User: A tryptophan sits in a strand at this site on a Nocardioides DUF5655 domain-containing protein. What suits the surface around it?
Target: MTGSVDEFFDGDPTARQIHDRLVGEFTAVEGVVVHVSRSQVAYRLGRTFAIEWRPGRYLRSEVPLVLSLPLRQRLESTRFKQVVQVARGTWMHHLELRSAAEVDDEVRRWIRLARGQAQEPRT
Starting nanobody: QVQLVESGGGLVQPGGSLRLSCAASRSLLNARLVGWYRQAPGKERESVASHFVLGGTKYADSVKGRFTISRDNAKNTVYLQMNSLKPEDTAVYYCTTPYFFEDDDSWGQGTQVTVSS

Model: That is target Trp53, initially touched by all three of the nanobody's binding loops (CDRs). The structures and effects on binding are all computed, not measured. Numbering runs sequentially along each chain, without an antibody scheme. Mutations are always in the binder, and each design is compared with the template, the best so far.

User: What does F101N/D103N do in CDR3?

Model: Predicted binding is about the same, so the template stays. Asn101 gives up phenylalanine's contacts with target Pro70 and Met92 but hydrogen-bonds to target Thr48 and, through backbone, Arg44. Asn103 loses target His35. The gains may offset the losses.

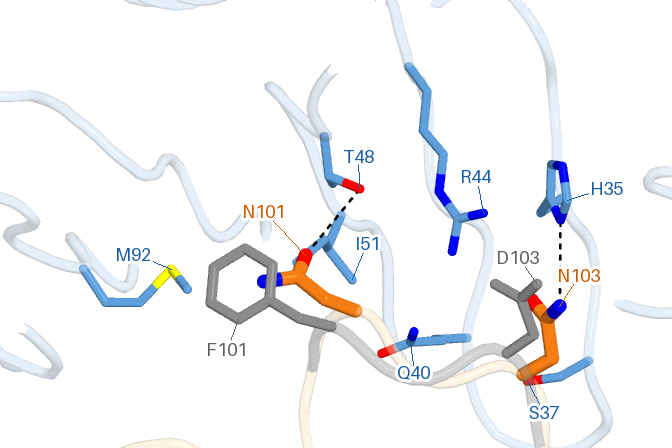
F101N/D103N near target His35, Arg44, Thr48 and Met92, with old side chains gray, new ones orange and target residues blue. Throughout, dashed lines are the polar contacts of just the one model drawn; some don't hold up in repeat predictions, and the text doesn't count them.

User: And L29Y/D105S?

Model: It is expected to make little difference and is not kept. In CDR1, Tyr29 rests against target Val84 as leucine does. In CDR3, Ser105 loses aspartate's hydrogen bond to target Ser39.

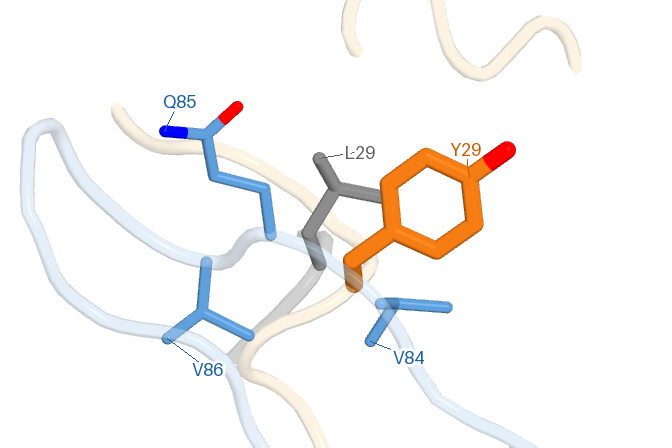
L29Y beside target Val84, Gln85 and Val86.

User: What about R32K in CDR1?

Model: This is expected to be a stronger binder and becomes the template. Like arginine, lysine hydrogen-bonds to target Ser39 and Gln40 and lies against Trp53. The benefit may be indirect: binder Phe52 gains target Tyr58, and binder Asp105 shifts from target Ser39 to the oppositely charged Arg38.

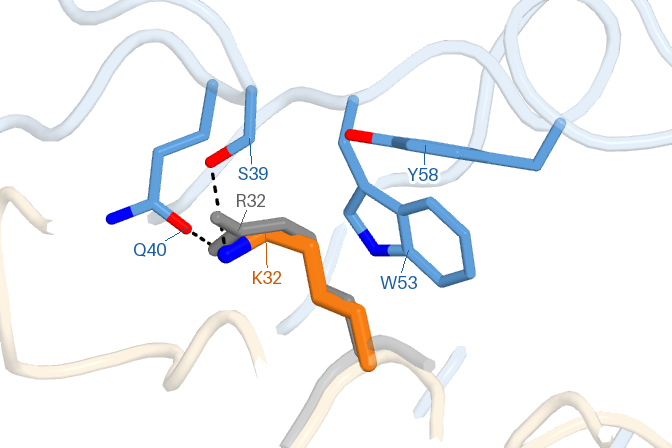
R32K with target Ser39, Gln40 and Trp53.

User: Does L33W, next door, change anything?

Model: Predicted binding hardly moves, and leucine stays. Both side chains contact target Tyr58, so the larger ring finds no new partner.

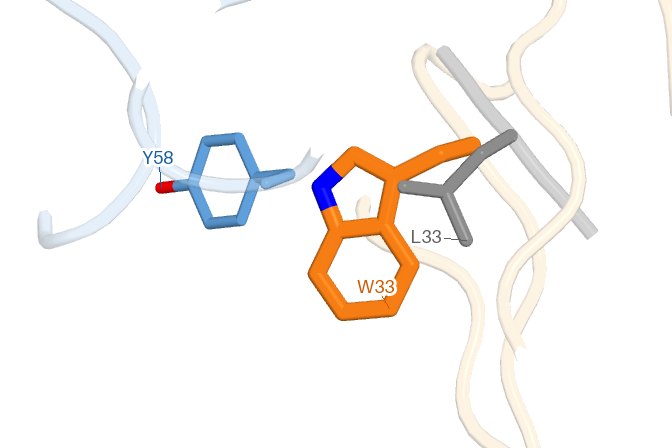
L33W beside target Tyr58.

User: How does K32T/F52Y fare?

Model: The pair is expected to hurt and is dropped. Thr32 still touches target Trp53 but seems too short to bond with Ser39 and Gln40. In CDR2, Tyr52 trades target Tyr58 for Trp53 and Pro55. CDR3 also loses hydrogen bonds to target Gln40 and His35. Either mutation could be responsible.

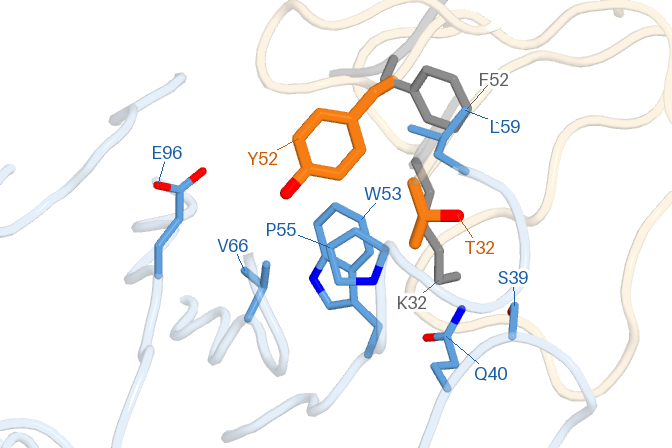
K32T/F52Y among target Ser39, Gln40, Trp53, Pro55 and Leu59.

User: What happens with F100E in CDR3?

Model: It is predicted to diminish binding sharply, so phenylalanine stays. The ring nestles among target Ile51, Trp53, Met92 and His94. Glutamate keeps only Ile51 and the backbone hydrogen bond to target Gln40. A charged group is probably a poor substitute on this largely nonpolar patch.

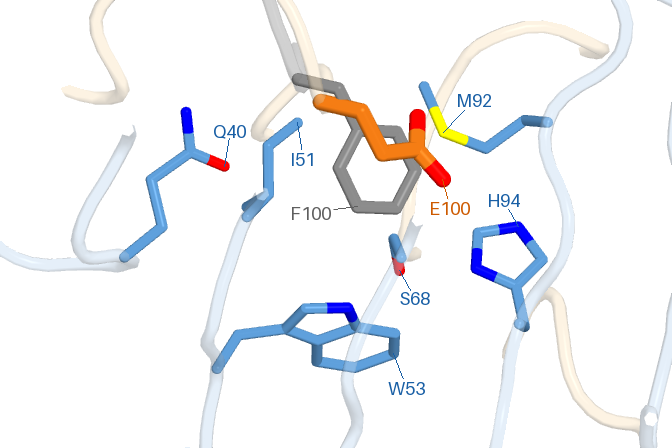
F100E among target Gln40, Ile51, Trp53, Met92 and His94.

User: And K32R/D105Q?

Model: That design is expected to be a weaker binder and is set aside. Arg32 has the same partners as lysine, while neutral Gln105 loses the salt bridge to target Arg38. The result fits the earlier preference for lysine, though the lost charge may contribute.

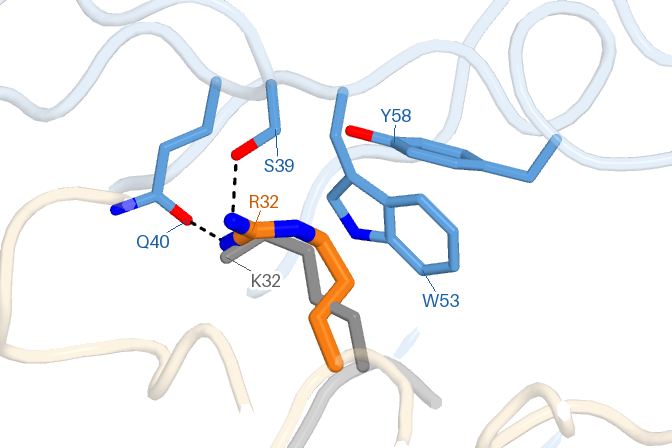
K32R with target Ser39, Gln40 and Trp53.

User: What about D105E alone?

Model: No real change in binding is predicted, and aspartate remains. Glutamate preserves the salt bridge to target Arg38, which apparently accommodates either acid.

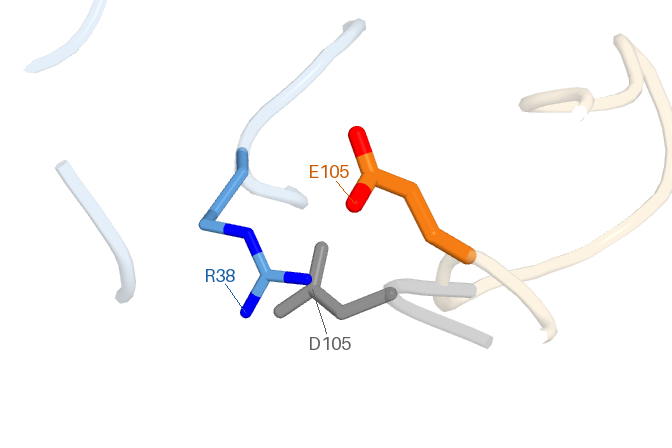
D105E beside target Arg38.

User: How about N30S/P98D?

Model: Together they are predicted to boost binding, and both enter the template. In CDR1, Ser30 still touches target Val86 but loses asparagine's hydrogen bond to its backbone. In CDR3, Asp98 hydrogen-bonds to target Ser39, where proline has no lasting contact. That bond may outweigh the losses, which include binder Asp103's bond to target His35, but neither mutation is tested alone.

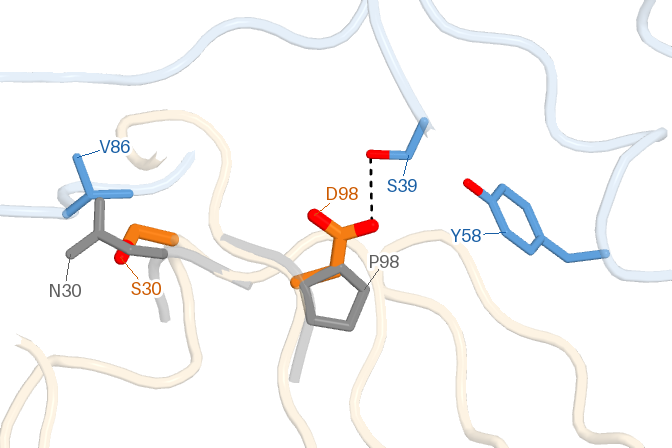
N30S/P98D with target Ser39, Tyr58 and Val86.

User: What does V53L/G55V do in CDR2?

Model: It is expected to help, and both mutations carry forward. Binder Leu53 keeps valine's contact with target Trp53 and extends to His94. Binder Val55 meets target Pro55 and Leu59, where glycine makes no lasting contact. Covering more nonpolar surface plausibly explains the pair's gain.

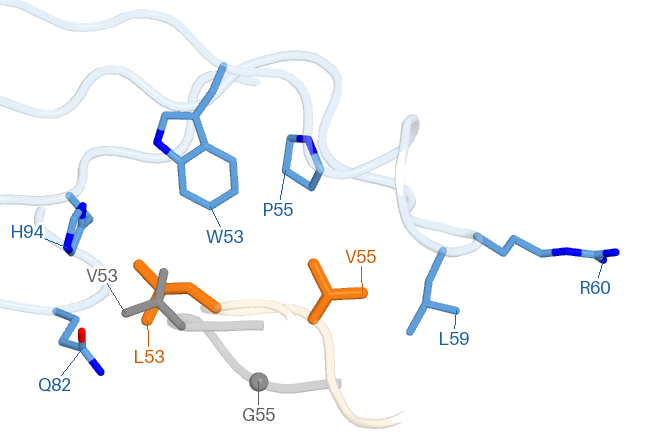
V53L/G55V with target Trp53, Pro55, Leu59 and His94.

User: And F52W/L54T in the same loop?

Model: A much weaker binder is expected, so the template stands. Binder Leu54 reaches target Trp53, Val66, Lys81, Gln82 and His94, whereas the shorter, polar threonine retains only Lys81. Trp52 adds target Ser39 to phenylalanine's partners, and binder Asp98 gains a salt bridge to target Arg38. Losing leucine's reach is the likelier cause, though it is not isolated.

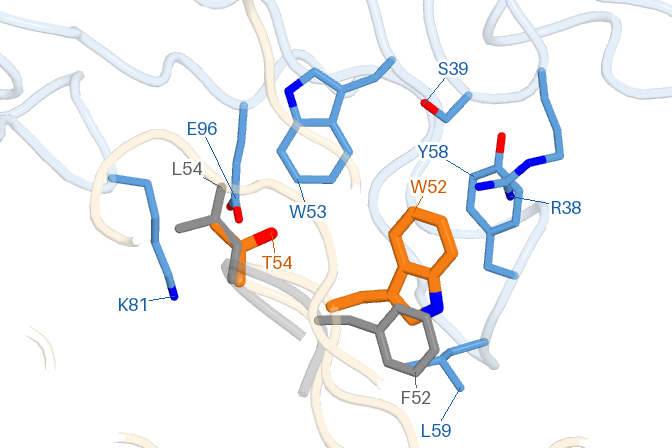
F52W/L54T near target Ser39, Trp53, Tyr58, Leu59 and Lys81.

User: What about L53I/G56R?

Model: It is predicted to diminish binding and is not adopted. Binder Ile53 keeps target Trp53 and His94, and Arg56, like glycine, only grazes target Leu59. Binder Val55 slips off target Pro55, and binder Lys32 sits less closely against target Ser39. Added branching or the loss of a flexible glycine may reshape the loop.

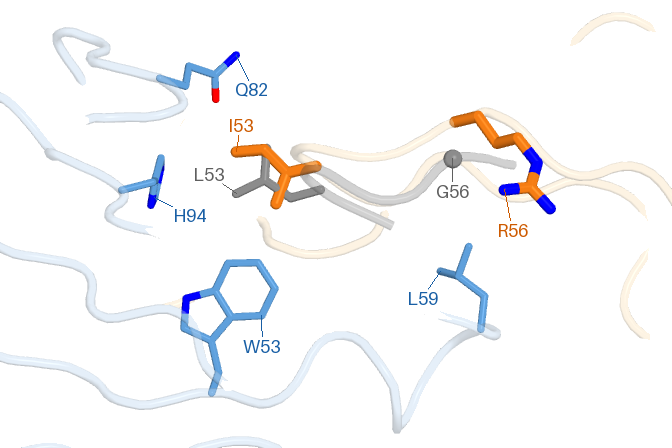
L53I/G56R near target Trp53, Leu59 and His94.

User: How does F100T compare?

Model: Threonine is expected to hurt badly and is discarded. The backbone bond to target Gln40 survives, but contact with Ile51, Trp53, Met92 and His94 disappears. Since an uncharged replacement also suffers, the missing ring seems to be the common problem.

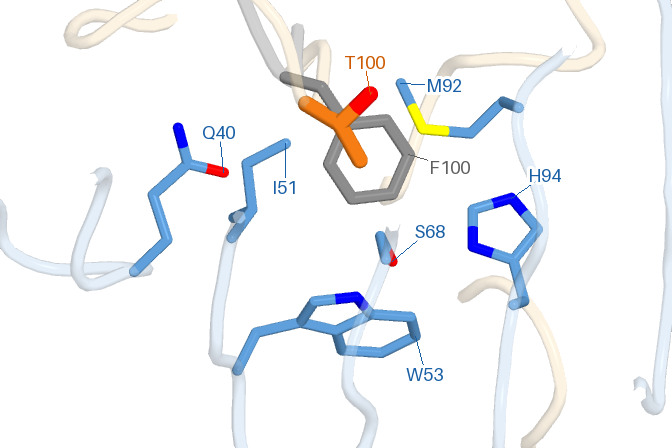
F100T among target Gln40, Ile51, Trp53, Met92 and His94.

User: And S30V/L53K?

Model: Expect a weaker binder, leaving the template unchanged. Val30 touches target Val86 as serine does. Binder Lys53 keeps target Trp53 and His94 and adds a hydrogen bond to Gln82. The contacts don't explain the decline, although partly burying a charge could be costly.

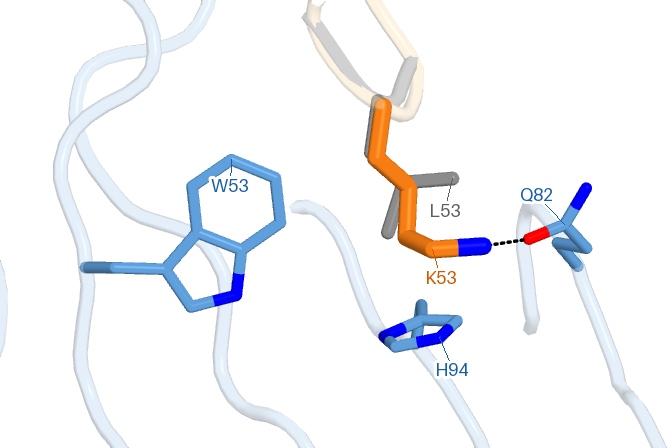
L53K with target Trp53, Gln82 and His94.

User: What does L29F/F100V give?

Model: It is predicted to diminish binding greatly, and neither mutation is kept. Phe29 retains leucine's contact with target Val84. Val100 holds target Ile51, Met92 and the backbone bond to Gln40, but misses Trp53 and His94. Alongside the other replacements at 100, this suggests that nonpolar character without size is insufficient.

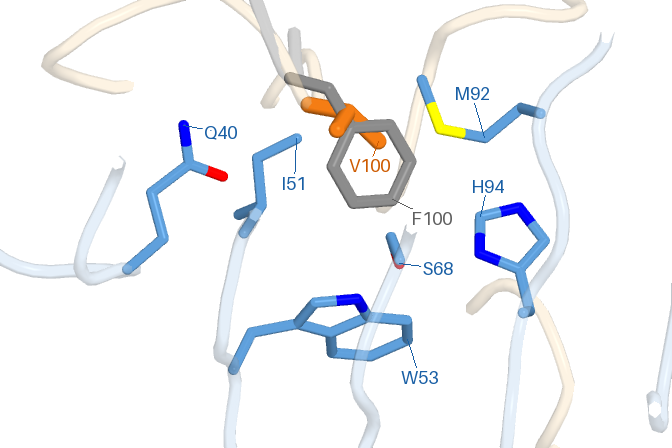
F100V among target Gln40, Ile51, Trp53, Met92 and His94.

User: What about Y99D in CDR3?

Model: Aspartate is predicted to boost binding and joins the template. Both it and tyrosine merely brush target Gln40, so direct contacts don't account for the gain.

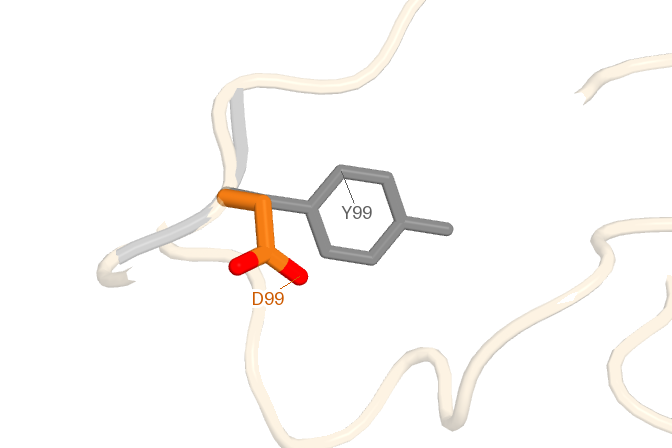
Y99D, with no target residue close enough to be drawn.

User: And L29F combined with G56R?

Model: This is expected to be a far weaker binder and is dropped. Phe29 settles against target Val86, where leucine now only skims Val84, Gln85 and Val86. Arg56 again just grazes target Leu59. The contacts offer no explanation, and each mutation appears only in pairs, so the blame is unclear.

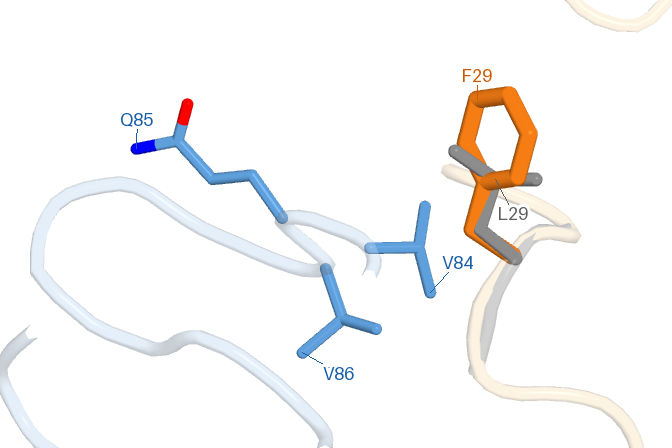
L29F beside target Val84, Gln85 and Val86.

User: What happens with V55P?

Model: Proline is expected to hurt, so valine stays. The binder's new proline loses target Pro55 and hardly reaches Leu59, and binder Lys58 also leaves target Leu59. Its rigid backbone may keep CDR2 off this nonpolar edge.

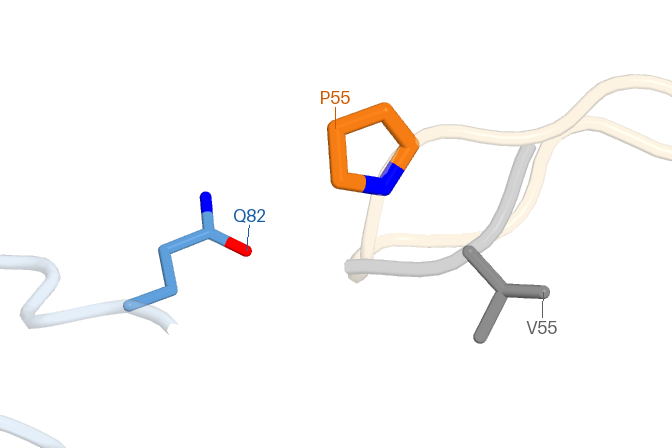
V55P near target Gln82, with the old binder laid onto the new pose.

User: And S30A?

Model: Binding is predicted to be essentially unchanged, and serine stays. Alanine also contacts target Val86, suggesting that the hydroxyl adds little.

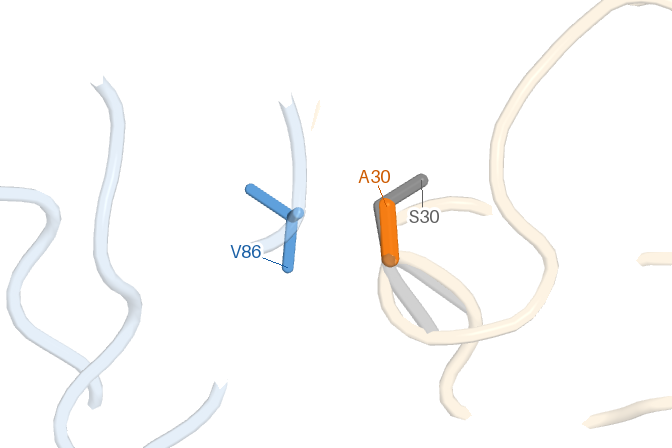
S30A beside target Val86.

User: Which design is best overall, and what does this target want?

Model: The best carries N30S/R32K/V53L/G55V/P98D/Y99D. It is expected to be a much stronger binder than the start, and its modelled interface is a confident prediction.
Final nanobody: QVQLVESGGGLVQPGGSLRLSCAASRSLLSAKLVGWYRQAPGKERESVASHFLLVGTKYADSVKGRFTISRDNAKNTVYLQMNSLKPEDTAVYYCTTDDFFEDDDSWGQGTQVTVSS

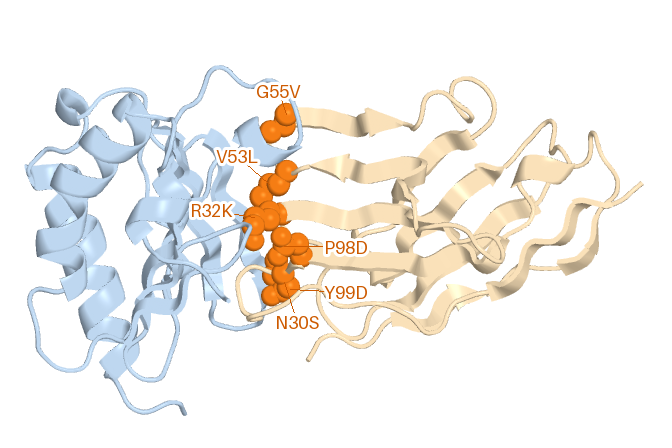
The final complex, with the target pale blue, the binder pale orange and side chains that differ from the start as orange spheres.

The predictions favor a nonpolar core around target Trp53. The clearest requirement is binder Phe100, whose ring spans target Ile51, Trp53, Met92 and His94. In CDR2, they favor leucines at 53 and 54 reaching target Trp53 and His94, with Phe52 and Val55 against target Leu59, though much of that evidence comes from paired mutations.

On the polar side, they favor binder Lys32 bonding to target Ser39 and Gln40, Asp98 meeting target Ser39, and aspartate over tyrosine at 99. Either acid at binder 105 can pair with target Arg38. Binder position 30 accepts serine or alanine, and 33 accepts leucine or tryptophan.

The predictions argue against smaller or charged residues at binder 100 and proline at 55 and, less certainly, against shortening 32 or 54, lysine at 53, phenylalanine at 29 and arginine at 56.